The starting design is a 119-residue nanobody (VHH) that has no reliable pose on its target, the thiazole biosynthesis protein ThiS from Brevibacillus.

Target sequence: MIVQLNGKKVELAEEITTVRALLASYSLQEKIVVVERNGEIIDRSAYEQTPIADGDRIEIVHFVGGG

Starting nanobody: QVQLQESGGGLVQPGGSLRLSCAASGFTISDKNMYWVRQAPEKGLEWVSTIKYDGDGTYYKDSVKGRFTVSRDNAKNTLYLQMNSLKPEDAAQYYCATTSPESYYEAYRGQGTQVTVSS

Computed backbone of the complex, before any changes:
């Protein structure tokens, strides 16, 4: 499937079907992030239950460094 | 190089107001979604507010709706957070943030500004 991540189109592997799986594919499952899907903030407790669909617009805000 | 610098924090009484500023350099603030996040001692980062680049849409965490207002001044390349009716639970280090153009998931943030609310 194809989604937008932080404004860029990306093709996701077939097994990436949830927000949790998406985060894991970038090694972010143990990181503190803010995830927005189609304009809605997804709480960490909902990561495993929140599906990802073709054409979704996703923002991942992972804080790196203080700069 | 992208830089964000927060300011405007301080000590206020419950019910008081503060206006935070986030001066941006290295990019045009109106081209990107901008975020306010906060971190209280011994807690993780918490999303507070978003302002969207593509329609000036604003969004807030439920516990701050009606009390906080996010805005920006494109001429000054500066993001603001007006905080009214402050409560002790709002005390935190506040950061502004934006996503990196070099990554699918990374964000830039500043050093933060401290907001303290005490009776």
């Amino acid at each position: 499937m194809i989604v937008q991540l932080n404004g860029k189109k990306v093709e996701l592997a077939e097994e990436i079907t949830t927000v949790r799986a998406l985060l894991a594919s970038y090694s972010l499952q143990e990181k503190i992030v803010v995830v927005e899907r189609n304009g809605e903030i997804i709480d960490r407790s909902a990561y495993e239950q929140t599906p990802i669909a073709d054409g979704d617009r996703i923002e991942i805000v992972h804080f790196v460094g203080g700069g | 190089q992208v830089q964000l610098q927060e300011s405007g924090g301080g000590l206020v009484q419950p019910g008081g107001s503060l206006r935070l500023s986030c001066a941006a350099s290295g990019f045009t603030i109106s081209d990107k979604n901008m975020y306010w996040v906060r971190q209280a001692p011994e807690k993780g980062l918490e999303w507070v507010s978003t302002i969207k680049y593509d329609g000036d849409g604003t969004y807030y965490k439920d516990s701050v709706k009606g009390r906080f207002t996010v805005s920006r001044d494109n001429a000054k390349n500066t993001l603001y957070l007006q905080m009214n009716s402050l409560k002790p639970e709002d005390a935190a280090q506040y950061y502004c943030a934006t996503t990196s153009p070099e990554s699918y998931y990374e964000a830039y943030r500043g050093q933060g500004t401290q907001v303290t609310v005490s009776s």

Every verdict on binding here is a prediction from a modeled interface, with structures and outcomes computed rather than measured. Numbering runs sequentially along each chain and follows no antibody scheme. All swaps are in the binder, each made on the best design so far.

## Design 1: S103A/Y104V/Y105I

S103A/Y104V/Y105I ranks about level with the start. Three neighboring CDR3 residues become aliphatic, giving up their hydroxyls and two aromatic rings. The binder still finds no definite placement, and the swaps are dropped.

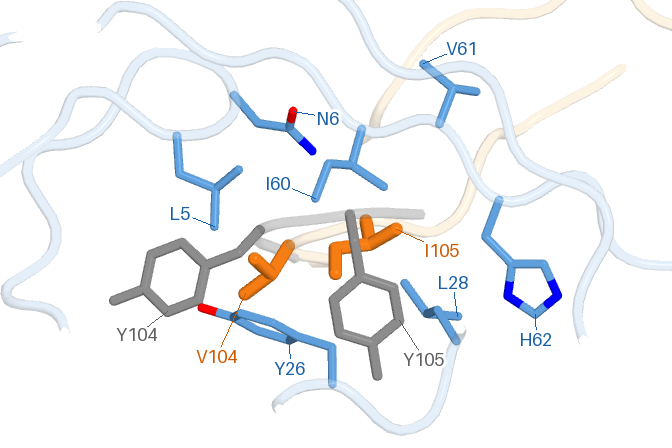
Y104V and Y105I near target L5, N6, Y26, L28 and I60, with old side chains in gray, new ones in orange and target residues in blue. The close-ups each come from a single predicted structure, whose polar contacts are dashed; the text goes by what most predictions agree on, which may be fewer bonds.

## Design 2: A107L

A107L makes little difference in silico. Unlike the start, this design has a readable pose: the CDR3 leucine rests against target V61 and F63, and its backbone hydrogen bonds to the backbone of target H62. These contacts bring no predicted advantage, so A107 stays.

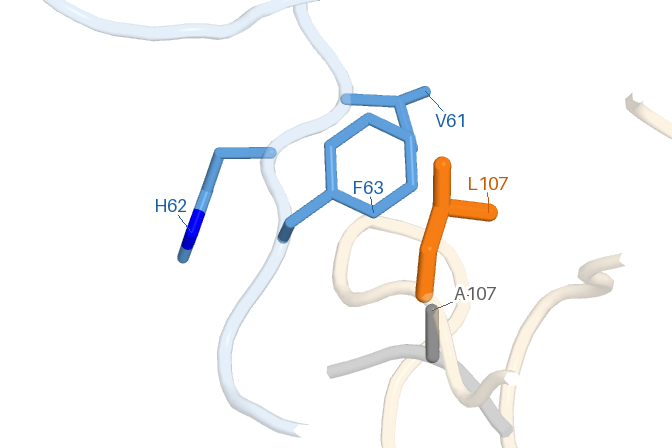
A107L beside target V61, H62 and F63, with the old binder overlaid on the new pose.

## Design 3: K52W/A107L

K52W/A107L underperforms the start in silico and is discarded. Neither has a dependable pose to inspect. Since A107L alone is neutral, the likely cost lies in CDR2, where a flexible, charged lysine becomes a bulky tryptophan.

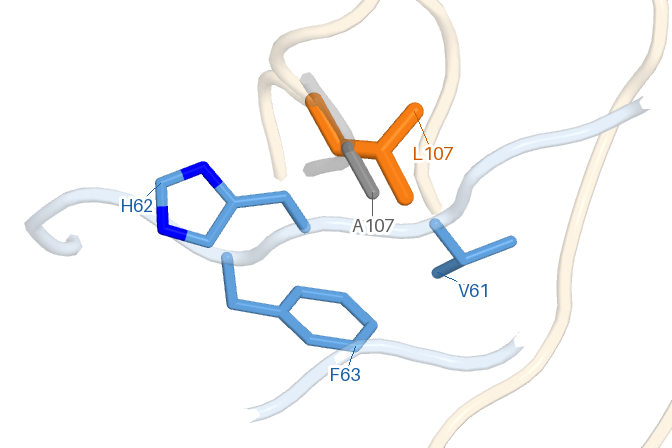
The A107L swap of this pair, with target V61, H62 and F63.

## Design 4: E106L

E106L leaves the ranking essentially unchanged. Trading a CDR3 carboxylate for a hydrophobic side chain does not settle the binder onto the target, and the glutamate is retained.

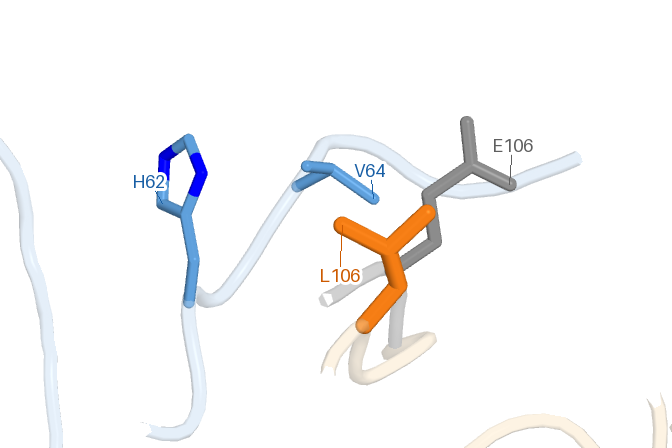
E106L near target H62 and V64, with the old binder superposed on the new pose.

## Design 5: K52R/Y104H/Y105L

K52R/Y104H/Y105L is computed to be roughly neutral. Arginine preserves the positive charge in CDR2, while the two CDR3 tyrosines give way to smaller residues. The placement remains uncertain, and the start is still the best design so far.

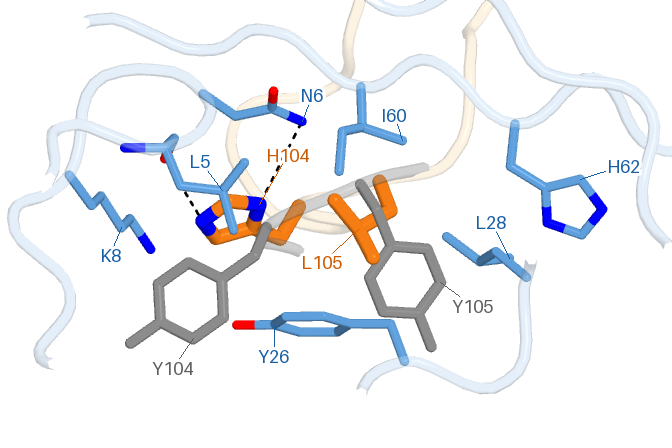
Y104H and Y105L among target L5, N6, K8, Y26, L28, I60 and H62.

## Design 6: Y35V

Y35V ranks worse than the start, so the tyrosine stays. The swap replaces a broad ring at the end of CDR1 with a short branched side chain. With no trustworthy pose on either side, contacts cannot explain the loss.

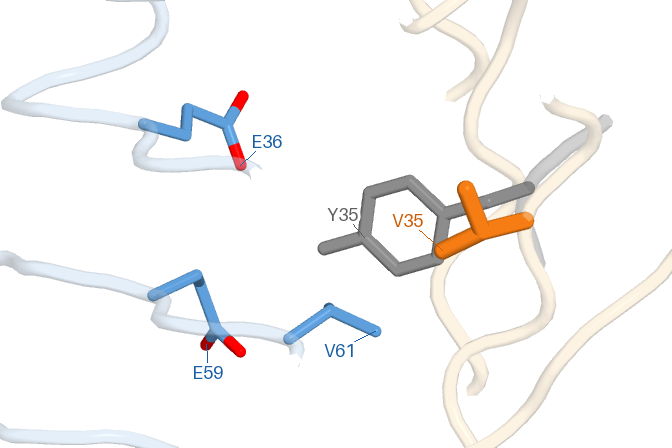
Y35V with target E36, E59 and V61.

## Design 7: Y104F

Y104F performs much like the start in silico. With only a hydroxyl removed, the model places the ring against target L5, N6 and Y26, and the residue's backbone hydrogen bonds to target N6. As in design 2, a defined pose does not by itself improve the ranking, and the swap is not kept.

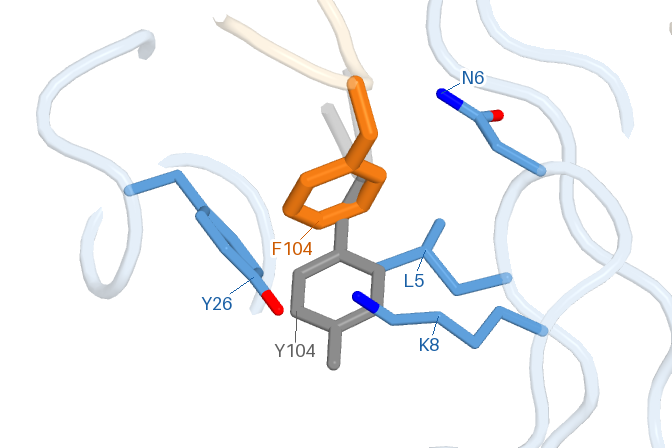
Y104F beside target L5, N6, K8 and Y26.

## Design 8: Y104M

With Y104M, the ranking again holds about steady. Methionine offers a flexible hydrophobic chain in place of the ring, but no clear binding mode emerges. The starting sequence carries on.

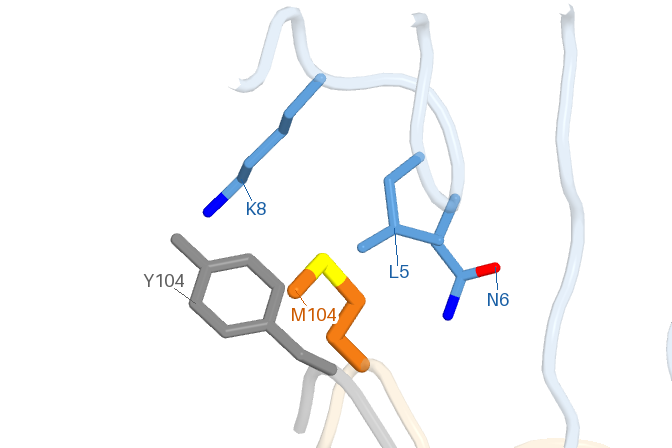
Y104M near target L5, N6 and K8, with the old binder overlaid on the new pose.

## Design 9: A97Y/Y105F

A97Y/Y105F outperforms the start in silico and becomes the best design so far. The previously unplaced binder now docks with both new CDR3 residues engaged. Y97 lies against target F63 and hydrogen bonds to the backbone of target V64, combining a ring and a polar tip that alanine lacks.

F105 nestles among target L5, Y26, L28 and I60, and its backbone pairs with that of target H62. This largely nonpolar patch plausibly suits a ring without a hydroxyl. The swaps arrive together, so this comparison cannot divide the credit.

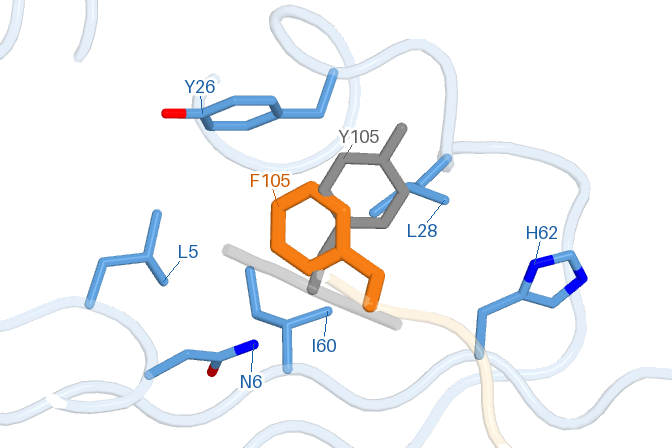
Y105F among target L5, N6, Y26, L28, I60 and H62.

## Design 10: K52Y

K52Y is computed to be unfavorable relative to design 9. The lysine forms a salt bridge with target E36, although it also sits near the like charge of target R57. Tyrosine hydrogen bonds to target E36 and leans on target R57 and E59. Elsewhere, binder T50 gains a hydrogen bond to target E36, while binder W47 loses contact with target F63.

The new contacts apparently do not repay the lost charge pair and packing. That fits the earlier designs, where the one with tryptophan here falls back and the one with arginine holds level. K52 stays.

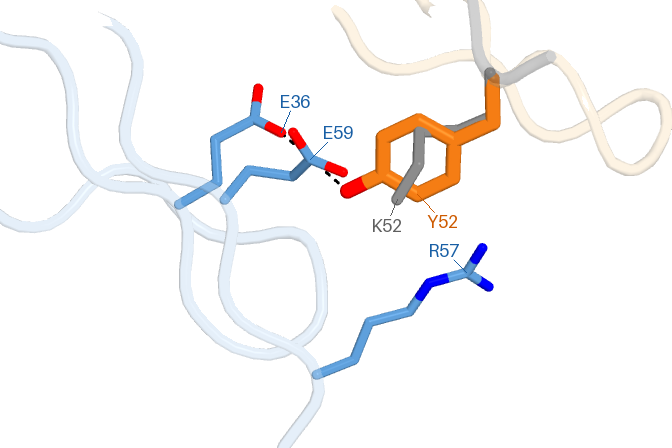
K52Y with target E36, R57 and E59, the old binder superposed on the new pose.

## Design 11: Y97L/E106R

Y97L/E106R ranks far worse than design 9 and is rejected. Before the swaps, Y97 engages target F63 and V64, and E106 lies along target H62 and V64. Afterward, the binder has no reliable pose. Leucine cannot supply the tyrosine's side-chain hydrogen bond, and arginine reverses the charge at 106, so either or both could be responsible.

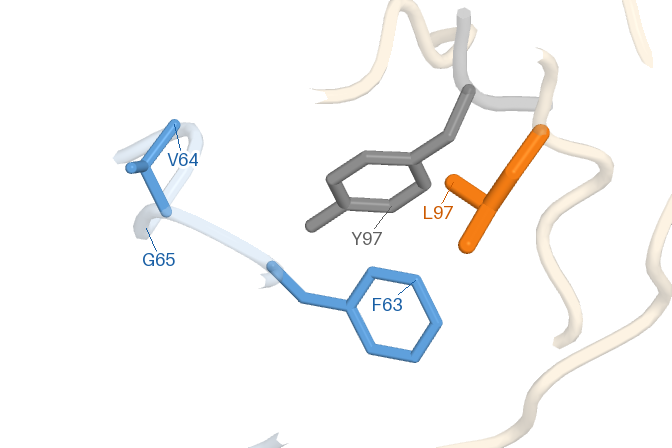
Y97L beside target F63, V64 and G65.

## Design 12: Y35V/F105M/A107I

Y35V/F105M/A107I underperforms design 9 by a wide margin in silico. All three positions touch the target beforehand: Y35 meets target V61 and F63, F105 occupies the nonpolar patch, and A107 contacts target F63 while making backbone hydrogen bonds to target H62 and V64.

The variant loses its defined placement. Removing two rings and adding bulk beside the paired backbones may spoil the fit, though the effects cannot be separated. None of the swaps is kept.

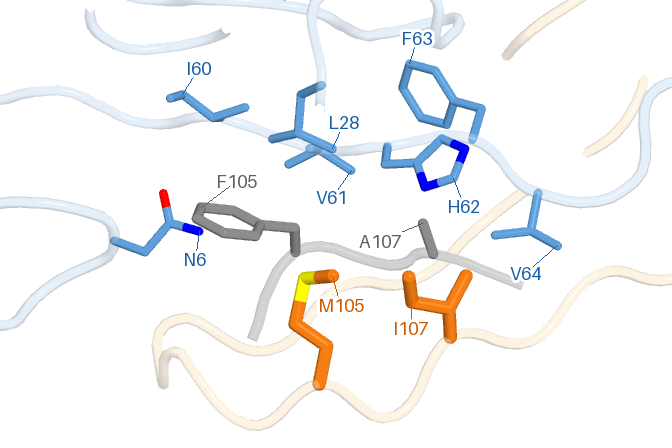
F105M and A107I near target N6, L28 and I60 through V64, with the variant overlaid on the earlier design's pose.

## Design 13: I29F

I29F ranks better than design 9 and is carried forward. Neither side chain at this CDR1 position makes lasting contact with the target. Elsewhere, binder L45 now reaches target I32, and binder T99 meets target V61. The larger residue may adjust the nanobody's own packing and so change how it sits.

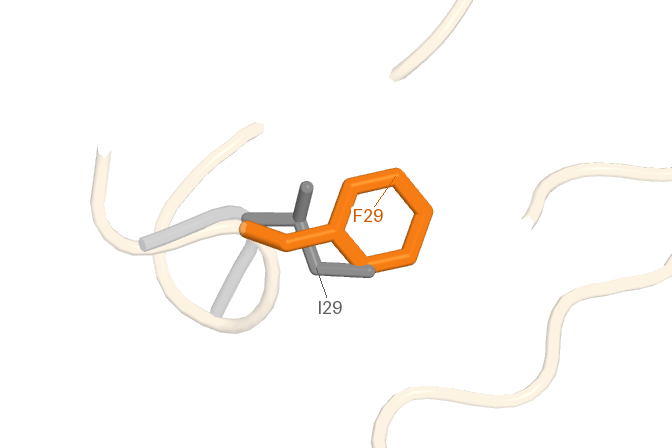
I29F, with no target residue close enough to draw.

## Design 14: N33D

N33D is computed to be favorable against design 13, giving a new best design so far. The swap adds a negative charge to CDR1 with almost no change in size. Neither residue touches the target consistently, so the contacts leave this gain unexplained.

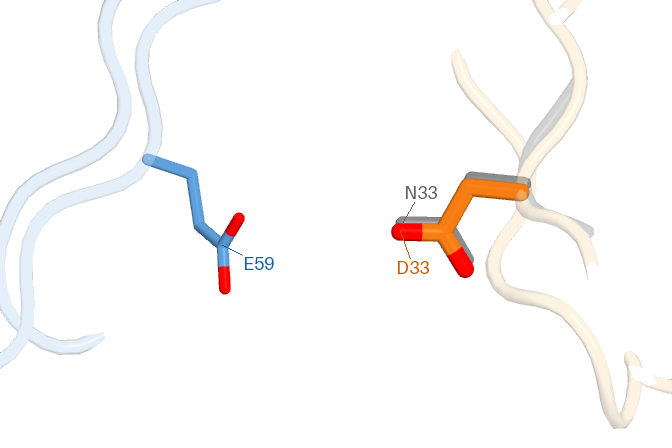
N33D shown with target E59.

## Design 15: G57T/T99R/Y104E

G57T/T99R/Y104E outperforms design 14 in silico, and all three swaps are kept. Binder position 57 has no persistent target contact before or after. R99 lies against target V61 as threonine does, presumably through the aliphatic part of its side chain. E104 retains the hydrogen bond from its backbone to target N6, but gives up the tyrosine's packing with target L5 and N6 and its hydrogen bond to the L5 backbone.

Meanwhile, binder Y59 gains a hydrogen bond to target E36 and settles against target E36 and G39. This closer CDR2 engagement may outweigh the losses at 104, but no single swap can be credited.

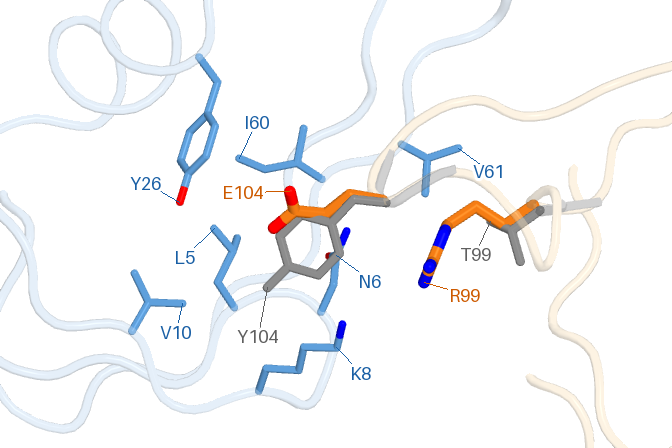
Y104E and T99R with target L5, N6, K8, V10, Y26, I60 and V61.

## Design 16: Y97K/E106M

Y97K/E106M is computed to be strongly unfavorable next to design 15 and is dropped. The pose that holds Y97 against target F63 and E106 against target H62 and V64 gives way to an uncertain one. As in design 11, both positions change at once, although loss of the tyrosine is a plausible shared cause.

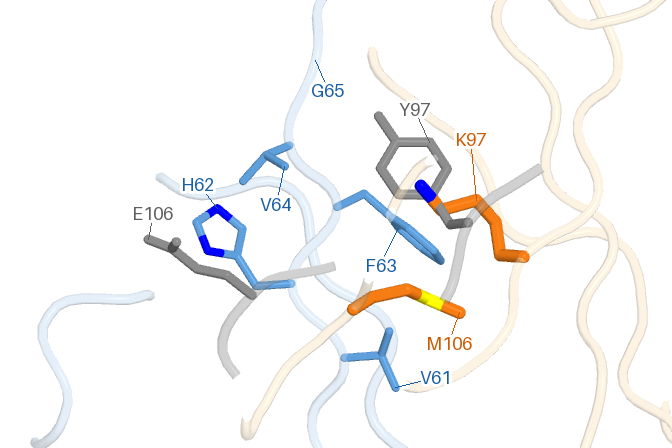
Y97K and E106M alongside target V61, H62, F63, V64 and G65.

## Design 17: Y97A

Y97A ranks far worse than design 15, so Y97 stays. Alanine still touches target F63, but the hydrogen bond from 97 to the target V64 backbone is gone. Binder R109 shifts its own hydrogen bond from the backbone of target G65 to that of V64, evidently without compensating.

This reversion isolates position 97. Its ring and hydroxyl together appear to anchor the interface, which also fits the large losses in the designs carrying leucine or lysine there.

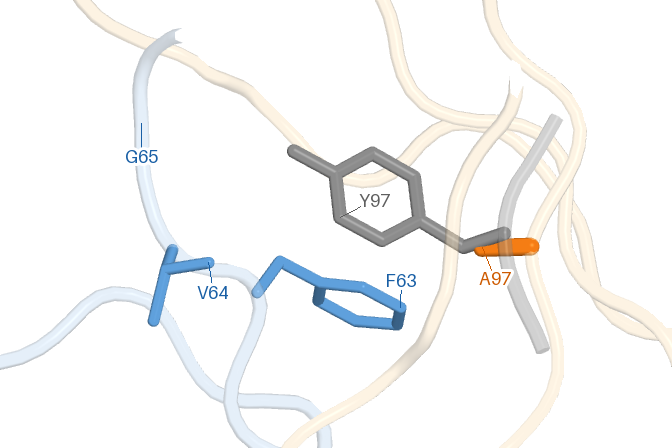
Y97A beside target F63, V64 and G65.

## The final design

Design 15 is the overall best and ranks far better than the start, with a confidently predicted interface. It carries I29F/N33D/G57T/A97Y/T99R/Y104E/Y105F.

Final sequence: QVQLQESGGGLVQPGGSLRLSCAASGFTFSDKDMYWVRQAPEKGLEWVSTIKYDGDTTYYKDSVKGRFTVSRDNAKNTLYLQMNSLKPEDAAQYYCYTRSPESEFEAYRGQGTQVTVSS

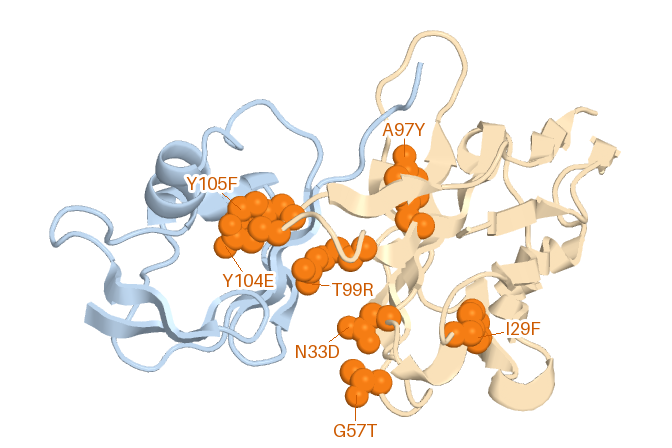
The whole final complex, with the target in pale blue, the binder in pale orange and side chains that differ from the start as orange spheres.

## What the target wants

The predictions favor a binder that covers the target's I60 to H62 strand and the F63 to G65 loop that follows. Target F63 is the hub, surrounded by binder Y35, Y97 and A107 and framework residues V37, L45 and W47. The clearest preference is for tyrosine at 97, which offers both a ring to target F63 and a hydrogen bond to the V64 backbone.

Further along CDR3, the favored designs put phenylalanine at 105 against target L5, Y26, L28 and I60, though that swap is never tested alone. The backbones of binder 105 and 107 pair with target H62, and alanine suffices at 107. Binder E106 and R109 extend the contact toward target V64 and G65. Position 104 tolerates varied side chains and finally contacts the target through its backbone.

At the polar edge, the predictions favor a positive residue at binder 52 facing target E36, supported by binder Y59. They also favor F29 and D33 in the binder, although neither has a steady target contact. They disfavor replacing Y97, shrinking Y35 to valine, or exchanging K52 for a large aromatic, and simply making CDR3 more aliphatic brings no computed benefit.